Engineer: The target is a Fis family transcriptional regulator from Burkholderiaceae, possibly just one domain of it: MLLPLPASSAREVSLANHLTFAACKRDGSAHLVNELIRLVYVTFYVQEAGYGETDLIVYSRAEAALERCLGRAESGGVWQIEPQDAGLFEEILRQADRQLERAPCHRLFEARERVERFARSSRQSPLPSLTPED

The starting nanobody, numbered sequentially along the chain: QVQLVESGGGLVQVGGSLRLSCVVSGSVSFFLFIGWYRQAPGKRREMVADIFLSGFKKYAGSVKGRFTISRDNAKKTSYLQMNNVKPEDTGVYYCRLLSSGDYWGQGTQVTVSS

Predicted starting complex, target first:
Amino acid sequence: MLLPLPASSAREVSLANHLTFAACKRDGSAHLVNELIRLVYVTFYVQEAGYGETDLIVYSRAEAALERCLGRAESGGVWQIEPQDAGLFEEILRQADRQLERAPCHRLFEARERVERFARSSRQSPLPSLTPED
Amino acid sequence: QVQLVESGGGLVQVGGSLRLSCVVSGSVSFFLFIGWYRQAPGKRREMVADIFLSGFKKYAGSVKGRFTISRDNAKKTSYLQMNNVKPEDTGVYYCRLLSSGDYWGQGTQVTVSS
């Protein structure tokens, strides 16, 4: 039988995720934004593997919000997520927490590996397009 | 530890083409954003082209339709293809990487001659 992470390990991962998001709301950094985008993609890949129910457009909007954040950091050195975008990440964090409780741990590890492979590729994002026809 | 090295600069005639390369060395797992900037003599450094992790590209209005940014993440390399160059394109071109830090290259000179 394939099992989720032990509860203590799942709580540690959940806490790290929530602290990363909280820091990005106040005063982020290149490192923290990098960790937050990893969370978005990991959560998406675990859902793609059958563990999750978040509307896929939420992931695409979160990606776009982080791209806007990078654009502001580019011009002004501010790494903060905008308040109007916070709800997207809160929904993704709730999904990630459900995955930590329910998904077999090997699915979590596989999703992390898929994110690293995507990041090293020259391919476009696996997330749904935000253009009209959605 | 992370270093960015631009190459491919030089003298190019008006209307000509040039391809710049930026090679990233060091331990970097993500390229959140890679971009090209330029600085003409007596002017401030300005954005030329950006490419985000998603593959979305952004260009300065003055180069749109003439320049193309691309990347090869397996080679840790970004390219700026400069077509139909104009005298105002003269300057030092820098690549920039946003990852776990904010990194800049040393620059490569592009000079457009008539």
């Amino acid at each position: 039988m394939l099992l989720p992470l032990p509860a203590s390990s799942a709580r540690e991962v959940s806490l790290a995720n929530h602290l990363t998001f909280a820091a990005c709301k106040r005063d982020g950094s290149a490192h923290l934004v990098n960790e937050l985008i990893r969370l978005v993609y990991v959560t998406f890949y675990v859902q793609e593997a059958g563990y999750g129910e978040t509307d896929l457009i939420v992931y695409s909007r979160a990606e776009a919000a982080l791209e806007r954040c990078l654009g502001r950091a580019e011009s002004g050195g501010v790494w903060q997520i905008e308040p109007q975008d916070a709800g997207l990440f809160e929904e993704i964090l709730r999904q990630a927490d459900r995955q930590l409780e329910r998904a077999p741990c090997h699915r979590l590890f596989e999703a992390r590996e898929r994110v690293e492979r995507f990041a090293r590729s020259s391919r476009q994002s696996p997330l749904p397009s935000l253009t009209p026809e959605d | 530890q992370v270093q960015l090295v631009e190459s491919g600069g030089g003298l190019v005639q008006v209307g000509g083409s040039l391809r710049l390369s930026c090679v990233v060395s060091g331990s970097v797992s993500f390229f959140l954003f890679i971009g090209w900037y330029r600085q003409a003599p007596g002017k401030r450094r300005e954005m030329v082209a950006d490419i985000f992790l998603s593959g979305f590209k952004k260009y300065a209005g003055s180069v749109k339709g003439r320049f193309t940014i691309s990347r090869d993440n397996a080679k840790k390399t970004s390219y700026l293809q400069m077509n139909n160059v104009k005298p105002e394109d003269t300057g030092v071109y820098y690549c920039r990487l946003l990852s776990s830090g904010d990194y800049w290259g040393q620059g490569t000179q592009v000079t457009v001659s008539s």

Analyst: Every structure and binding effect we discuss is a computational prediction, not a measurement.

Engineer: Binder Phe30, in CDR1, rests against target Asn34, Ile37, Arg38, Val115 and Ala119. Is the p.Phe30Leu mutant predicted to be a poorer binder than the starting design?

Analyst: Yes, a poorer one, so the starting design remains the current lead. The mutant has no reliable pose. In this setting, leucine may be too small to cover the patch the ring spans.

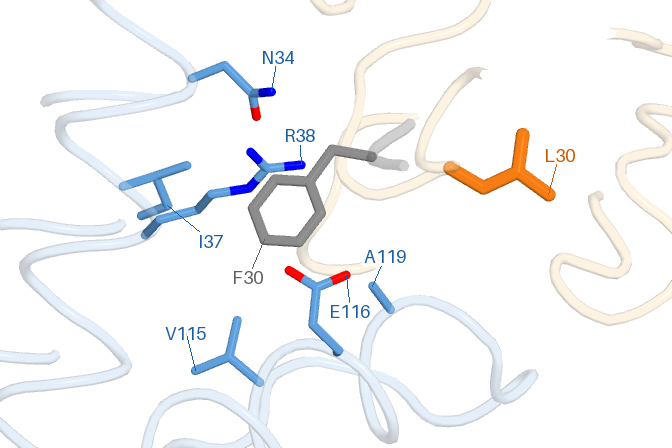
The p.Phe30Leu swap near target Asn34, Ile37, Arg38 and Ala119, with the old side chain gray, the new one orange and target residues blue. Only one of the repeated predictions is pictured each time, with dashes for its possible hydrogen bonds; a bond that most other predictions lack is treated as absent in the text.

Engineer: In CDR2, Ser54 touches target Glu63, hydrogen-bonds to Glu67 and pairs backbones with Ser125. Is p.Ser54Thr likely to make the binder stickier?

Analyst: No, it is predicted to be far less sticky. The model cannot place it with confidence. Threonine keeps the hydroxyl, so its added methyl may be awkward in this version of the loop.

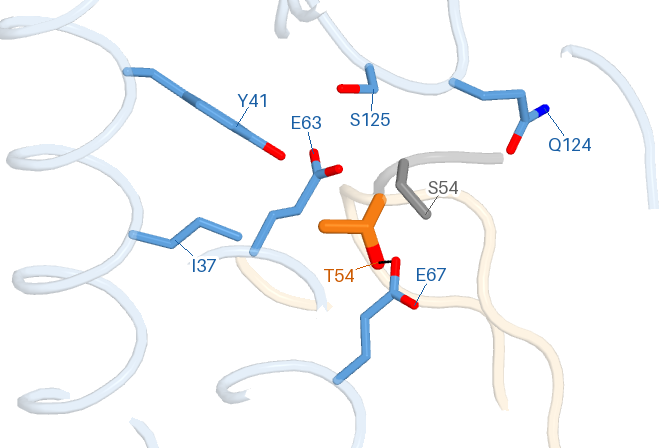
The p.Ser54Thr swap with target Glu63, Glu67 and Ser125.

Engineer: CDR2's Phe52 lies against target Glu67 and Leu70. True or false: p.Phe52Ala changes predicted binding very little.

Analyst: False; it deteriorates sharply, and no dependable pose emerges. Alanine presumably leaves bare the stretch of target helix that the ring covers.

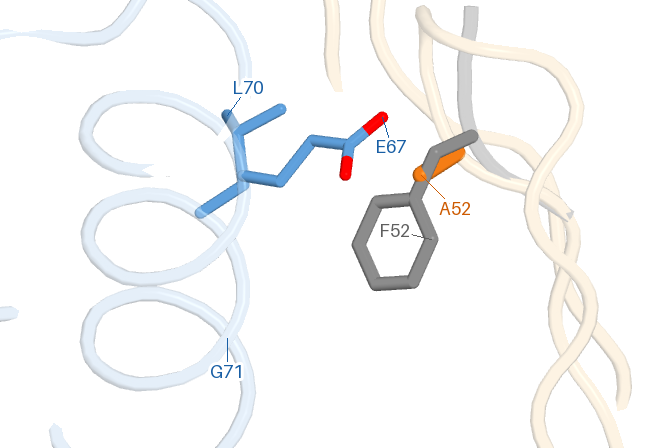
The p.Phe52Ala mutant laid onto the earlier pose, beside target Glu67, Leu70 and Gly71.

Engineer: Phe56, also in CDR2, only grazes target Glu67. Would p.Phe56Ser outcompete the current lead?

Analyst: Yes, the predictions suggest it would, and it becomes the current lead. Ser56 hydrogen-bonds to Glu67, although binder Lys58 loses its salt bridge to target Glu74. A small hydroxyl probably suits this acidic neighbor better than an underused hydrophobic ring.

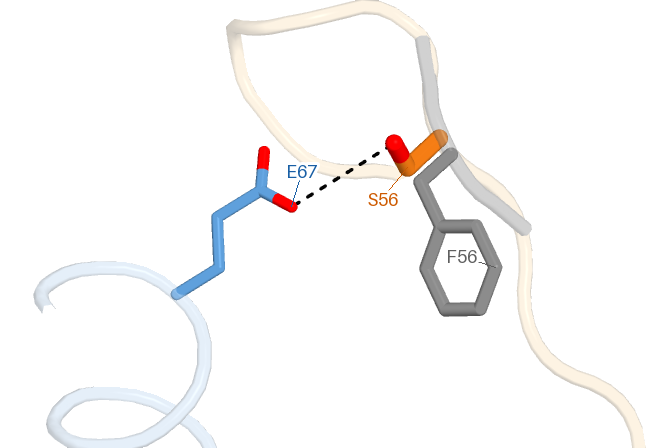
The p.Phe56Ser swap beside target Glu67.

Engineer: With Ser56 in place, Ser54 still contacts target Glu63, Glu67 and Ser125. Classify the predicted effect of p.Ser54Thr on binding now: increased, decreased or unchanged.

Analyst: Essentially unchanged, so we keep serine. Thr54 holds both glutamates but loses the backbone pairing with Ser125, and binder Asn73 loses its bond to the backbone of target Ala119. Meanwhile, binder Ser29 bonds to target Arg38, and binder Phe30 reaches target Tyr41 and Phe118. The gains may offset the losses.

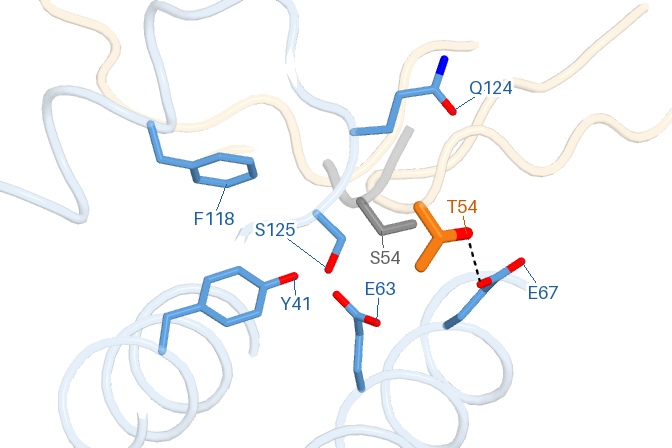
The p.Ser54Thr swap with target Tyr41, Glu63, Glu67 and Ser125.

Engineer: Phe33 in CDR1 leans on target Glu74. What net effect on binding is expected from p.Phe33Pro?

Analyst: A large predicted loss, with no trustworthy pose. Proline removes the aromatic surface and the backbone NH while restricting the chain, so it could disturb both the contact and the loop's shape.

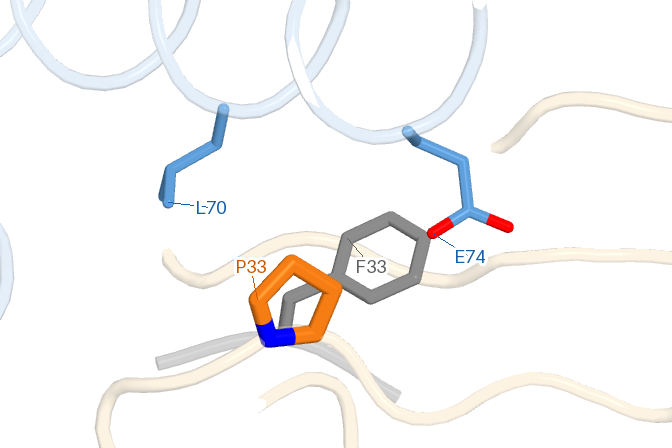
The p.Phe33Pro swap near target Leu70 and Glu74.

Engineer: Ser99 in CDR3 brushes target Ala30, His31 and Asn34. Is the p.Ser99Leu mutant a poorer binder than the current lead?

Analyst: No, it is predicted to be about equivalent, and it is not adopted. Leu99 makes a backbone hydrogen bond with His31, while binder Leu53 loses target Tyr41. That new bond does not use the leucine side chain, so the extra bulk seems to buy little.

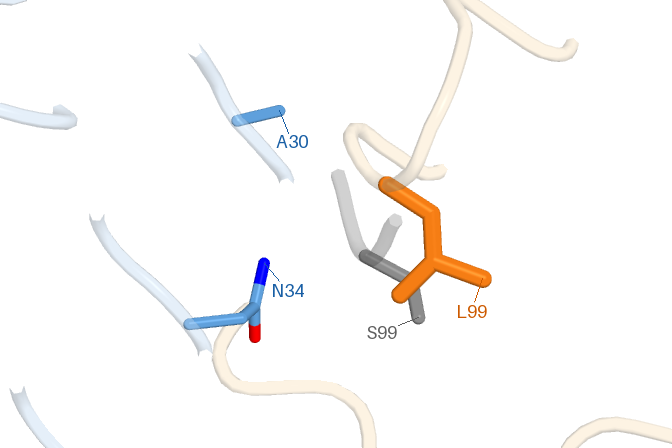
The p.Ser99Leu swap near target Ala30 and Asn34.

Engineer: CDR3's Arg96 lies against target Glu74 and hydrogen-bonds to its backbone. Is p.Arg96Ile likely to make the binder stickier?

Analyst: No, likely much less sticky, and the predicted pose is uncertain. Isoleucine has neither arginine's reach nor its hydrogen-bond donors. Losing the positive charge may also matter, since Glu74 sits close to the binder's own acidic Asp50.

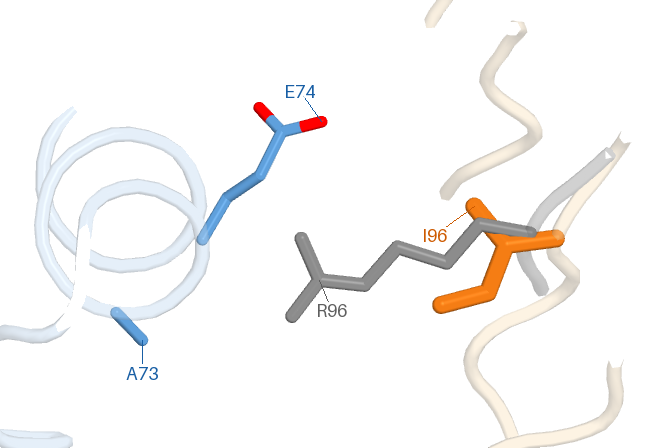
The p.Arg96Ile swap with target Ala73 and Glu74.

Engineer: Leu53 in CDR2 nestles against target Tyr41, Phe118 and Ala119. True or false: p.Leu53Phe changes predicted binding very little.

Analyst: False; it improves greatly, and this mutant, still carrying Ser56, becomes the current lead. Phe53 keeps Tyr41 but trades the other partners for Ile37, Glu63, Glu67 and Leu70. The larger ring appears to fill a space between target helices, meeting hydrophobic side chains and perhaps the carbon stems of the glutamates. Binder Leu32 also gains target Ala30 and Trp79, and binder Arg71 bonds to the backbone of target Arg123.

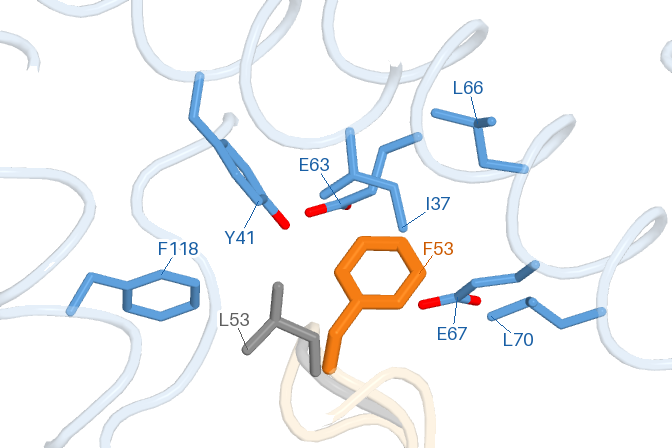
The p.Leu53Phe swap among target Ile37, Tyr41, Glu63, Leu66, Glu67 and Leu70.

Engineer: Ser29 in CDR1 makes only glancing contact with target Arg38 and Glu116. Would p.Ser29Phe outcompete the current lead?

Analyst: No, it is predicted to lose by a wide margin. Phe29 does settle against both residues, and binder Phe53 adds target Leu66, but binder Phe30 loses Arg38. A ring between charged side chains may shield them from water while displacing its neighbor. More contact need not mean a better fit.

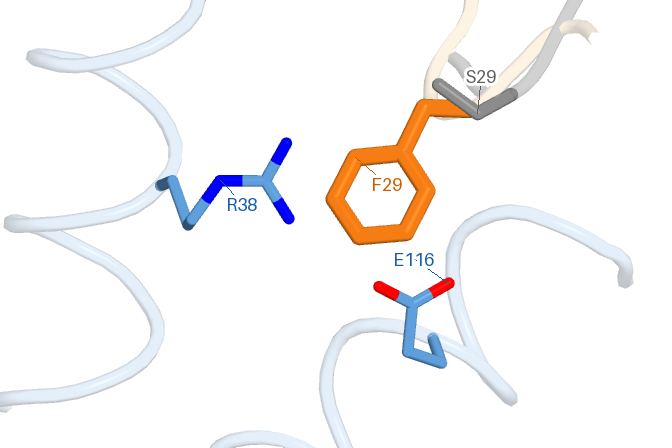
The p.Ser29Phe swap beside target Arg38 and Glu116.

Engineer: Gly55 in CDR2 just skims target Gln124. How would you classify the predicted effect of p.Gly55Phe on binding?

Analyst: Strongly decreased, without a convincing pose. Glycine allows backbone angles that other residues resist, so this turn may need its flexibility, or may simply lack room for a ring.

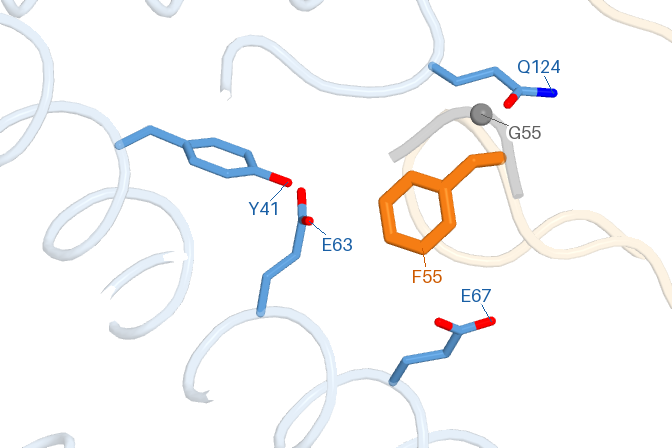
The p.Gly55Phe swap with target Tyr41, Glu63, Glu67 and Gln124.

Engineer: In the current lead, Phe30 touches target Asn34, Ile37, Arg38 and Ala119. What is the net effect of p.Phe30Leu alongside Phe53 and Ser56?

Analyst: A net gain in predicted binding, making this the current lead. Leu30 has no persistent target contact, but neighboring binder Phe31 now meets target Ile37, Tyr41 and Phe118. The bonds from binder Ser56 to target Glu67 and from binder Arg71 to target Arg123 disappear. CDR1 seems to rearrange so that another ring takes over. The same swap hurts the starting design, so its benefit presumably depends on the changed CDR2.

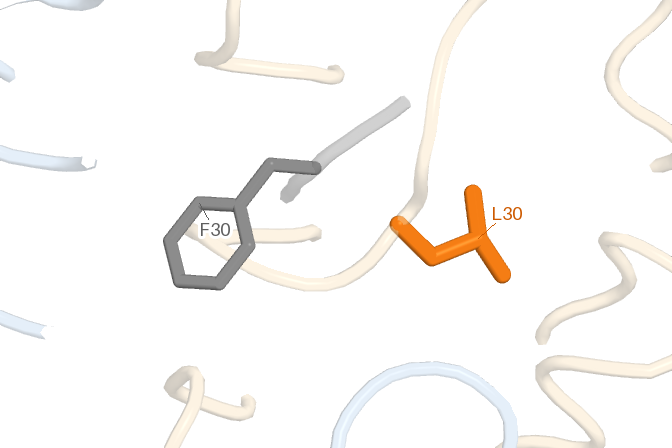
The p.Phe30Leu swap, with the old binder laid onto the new pose and no target residue near enough to draw.

Engineer: Binder Phe33 still rests on target Glu74. Is the p.Phe33Trp mutant predicted to bind more poorly than the current lead?

Analyst: Yes, more poorly. Trp33 keeps that contact, binder Arg96 gains a salt bridge to Glu74, and binder Asp50 is no longer close to that like charge. Binder Arg71 also regains target Arg123. All of this sounds favorable, so the contacts explain the result badly. The one visible cost is that binder Leu98 loses target Ala73, perhaps through crowding.

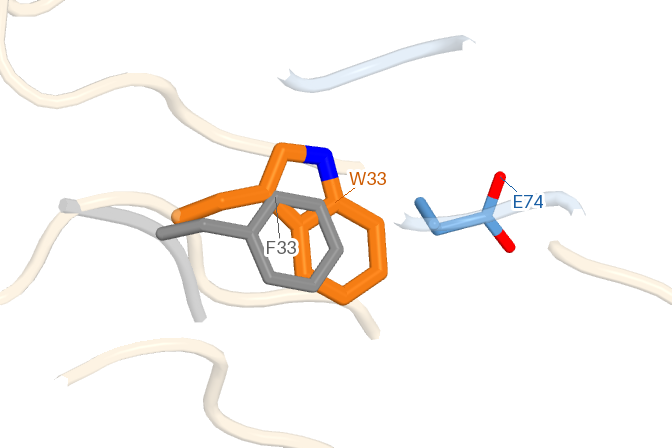
The p.Phe33Trp swap beside target Glu74.

Engineer: Ser54 retains its contacts with target Glu63, Glu67 and Ser125. With Leu30, Phe53 and Ser56 present, is p.Ser54Thr likely to make the binder stickier?

Analyst: No, the prediction is less sticky. Thr54 preserves all those contacts and binder Ser56 regains Glu67, while binder Leu98 loses target Ala73. Nothing local accounts for the decline. Threonine's cost evidently varies with its surroundings, but it helps in none of these three backgrounds.

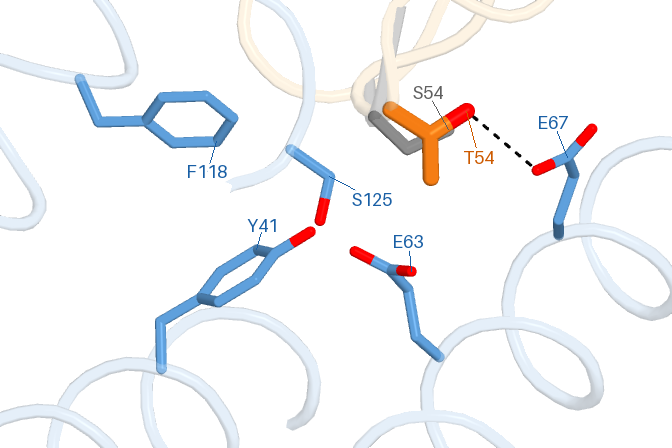
The p.Ser54Thr swap with target Glu63, Glu67, Phe118 and Ser125.

Engineer: Leu98 in CDR3 spans target Ala73, Glu74 and Trp79. True or false: p.Leu98Val changes predicted binding very little.

Analyst: False; it deteriorates. Val98 reaches only Trp79, suggesting that leucine's extra length matters. CDR1 changes too: Ser29 and Leu30 engage target Arg38, and Leu30's backbone bonds to target Asn34, but Phe31 loses target Ile37, Tyr41 and Phe118. That looks like a poor exchange.

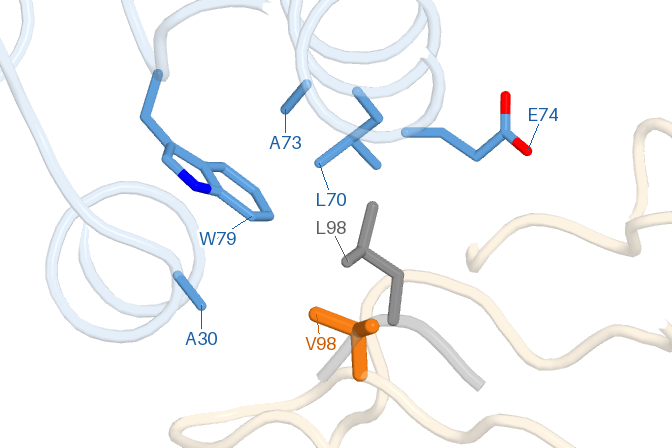
The p.Leu98Val swap with target Leu70, Ala73, Glu74 and Trp79.

Engineer: Binder Ser99 now sits at the fringe of target Ala30 and Trp79. Would p.Ser99Leu outcompete the current lead?

Analyst: No, it is expected to lose. Leu99 hardly reaches Ala30, adjacent Leu98 loses target Ala73 and Glu74, and binder Ala74 loses its backbone bond with target Arg120. Again the bulk finds no useful home, and here it may unsettle its neighbor.

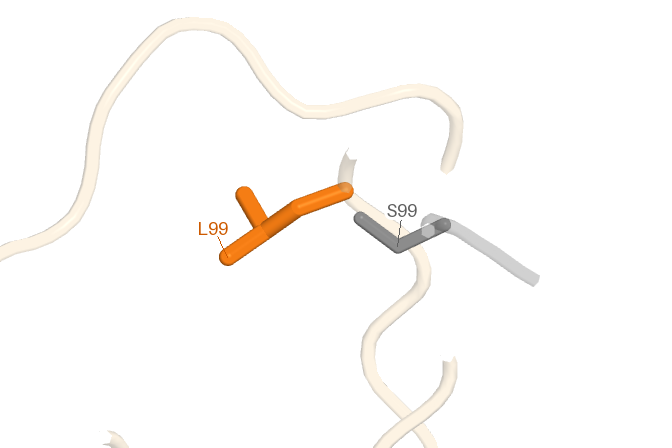
The p.Ser99Leu swap, with no target residue near enough to draw.

Engineer: Asp102 in CDR3 has no lasting contact with the target. Is predicted binding increased, decreased or unchanged by p.Asp102Glu?

Analyst: Decreased. Glu102 makes no lasting contact either. Binder Ser56 regains target Glu67, while binder Leu98 loses target Glu74. An indirect effect on CDR3's shape is possible, but the contacts give no firm explanation.

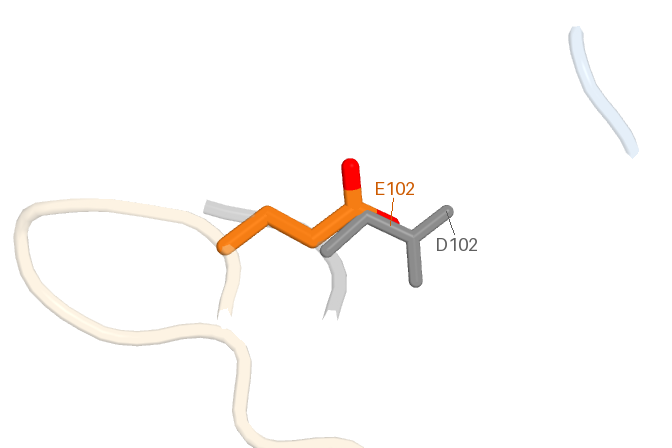
The p.Asp102Glu swap, with no target residue near enough to draw.

Engineer: Binder Ser54 touches target Glu63 and hydrogen-bonds to Glu67 and Ser125. What net effect does p.Ser54Gly have on the current lead?

Analyst: A large net loss in predicted binding. The pose shifts, and Gly54 is left with just a backbone bond to Glu67. Binder Leu30 picks up target Asn34, Arg38 and Phe118, but binder Phe31 loses target Ile37, Tyr41 and Phe118. Serine probably helps position the loop, with a hydroxyl that glycine lacks and without threonine's branching.

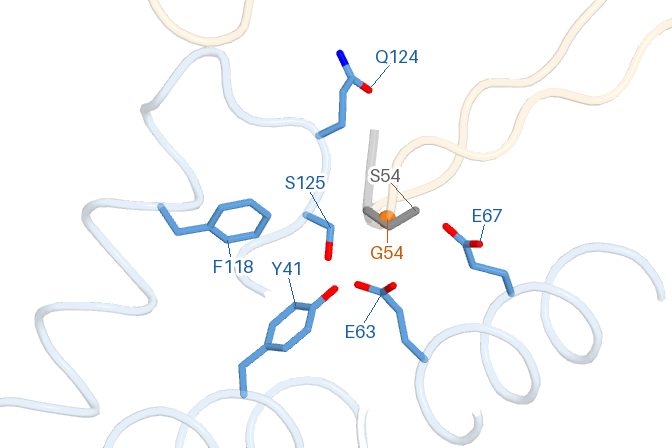
The p.Ser54Gly swap with target Tyr41, Glu63, Glu67 and Ser125.

Engineer: Which design comes out best overall?

Analyst: The one carrying p.Phe30Leu + p.Leu53Phe + p.Phe56Ser. It has a confidently modelled interface and is predicted to bind far better than the starting design: QVQLVESGGGLVQVGGSLRLSCVVSGSVSLFLFIGWYRQAPGKRREMVADIFFSGSKKYAGSVKGRFTISRDNAKKTSYLQMNNVKPEDTGVYYCRLLSSGDYWGQGTQVTVSS

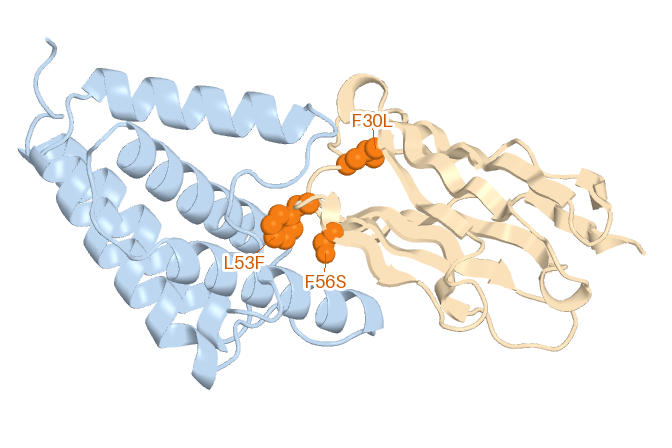
The whole final complex, with the target pale blue, the binder pale orange and the side chains that differ from the start as orange spheres.

Engineer: So what does this target want from a binder?

Analyst: The predictions favor aromatic rings against its helices. Binder Phe53 fits among target Ile37, Tyr41, Glu63, Leu66, Glu67 and Leu70, with Phe52 alongside. Binder Phe31 covers target Ile37, Tyr41, Phe118 and Ala119 when position 30 is leucine, a swap favored only after CDR2 has changed.

Beside target Glu63 and Glu67, they favor small binder residues: serine at 54, glycine at 55 and serine at 56, although the bond from Ser56 is absent in the final model. Around target Glu74, they favor keeping binder Phe33, Arg96 and Leu98, whose length also spans target Ala73 and Trp79. The binder's framework contributes too, though no swap tests it: Tyr37 bonds to target Glu74, and Arg71, Asn73 and Ala74 hydrogen-bond along target Ala119 to Ser122.

The predictions argue against bulk at binder positions 29, 55 and 99, against shrinking 52 or 98, and against replacing Phe33, Ser54 or Arg96 in the ways tried. Even lengthening Asp102, away from the interface, is disfavored. Judge each swap in its present background, because the same change can help one design and hurt another.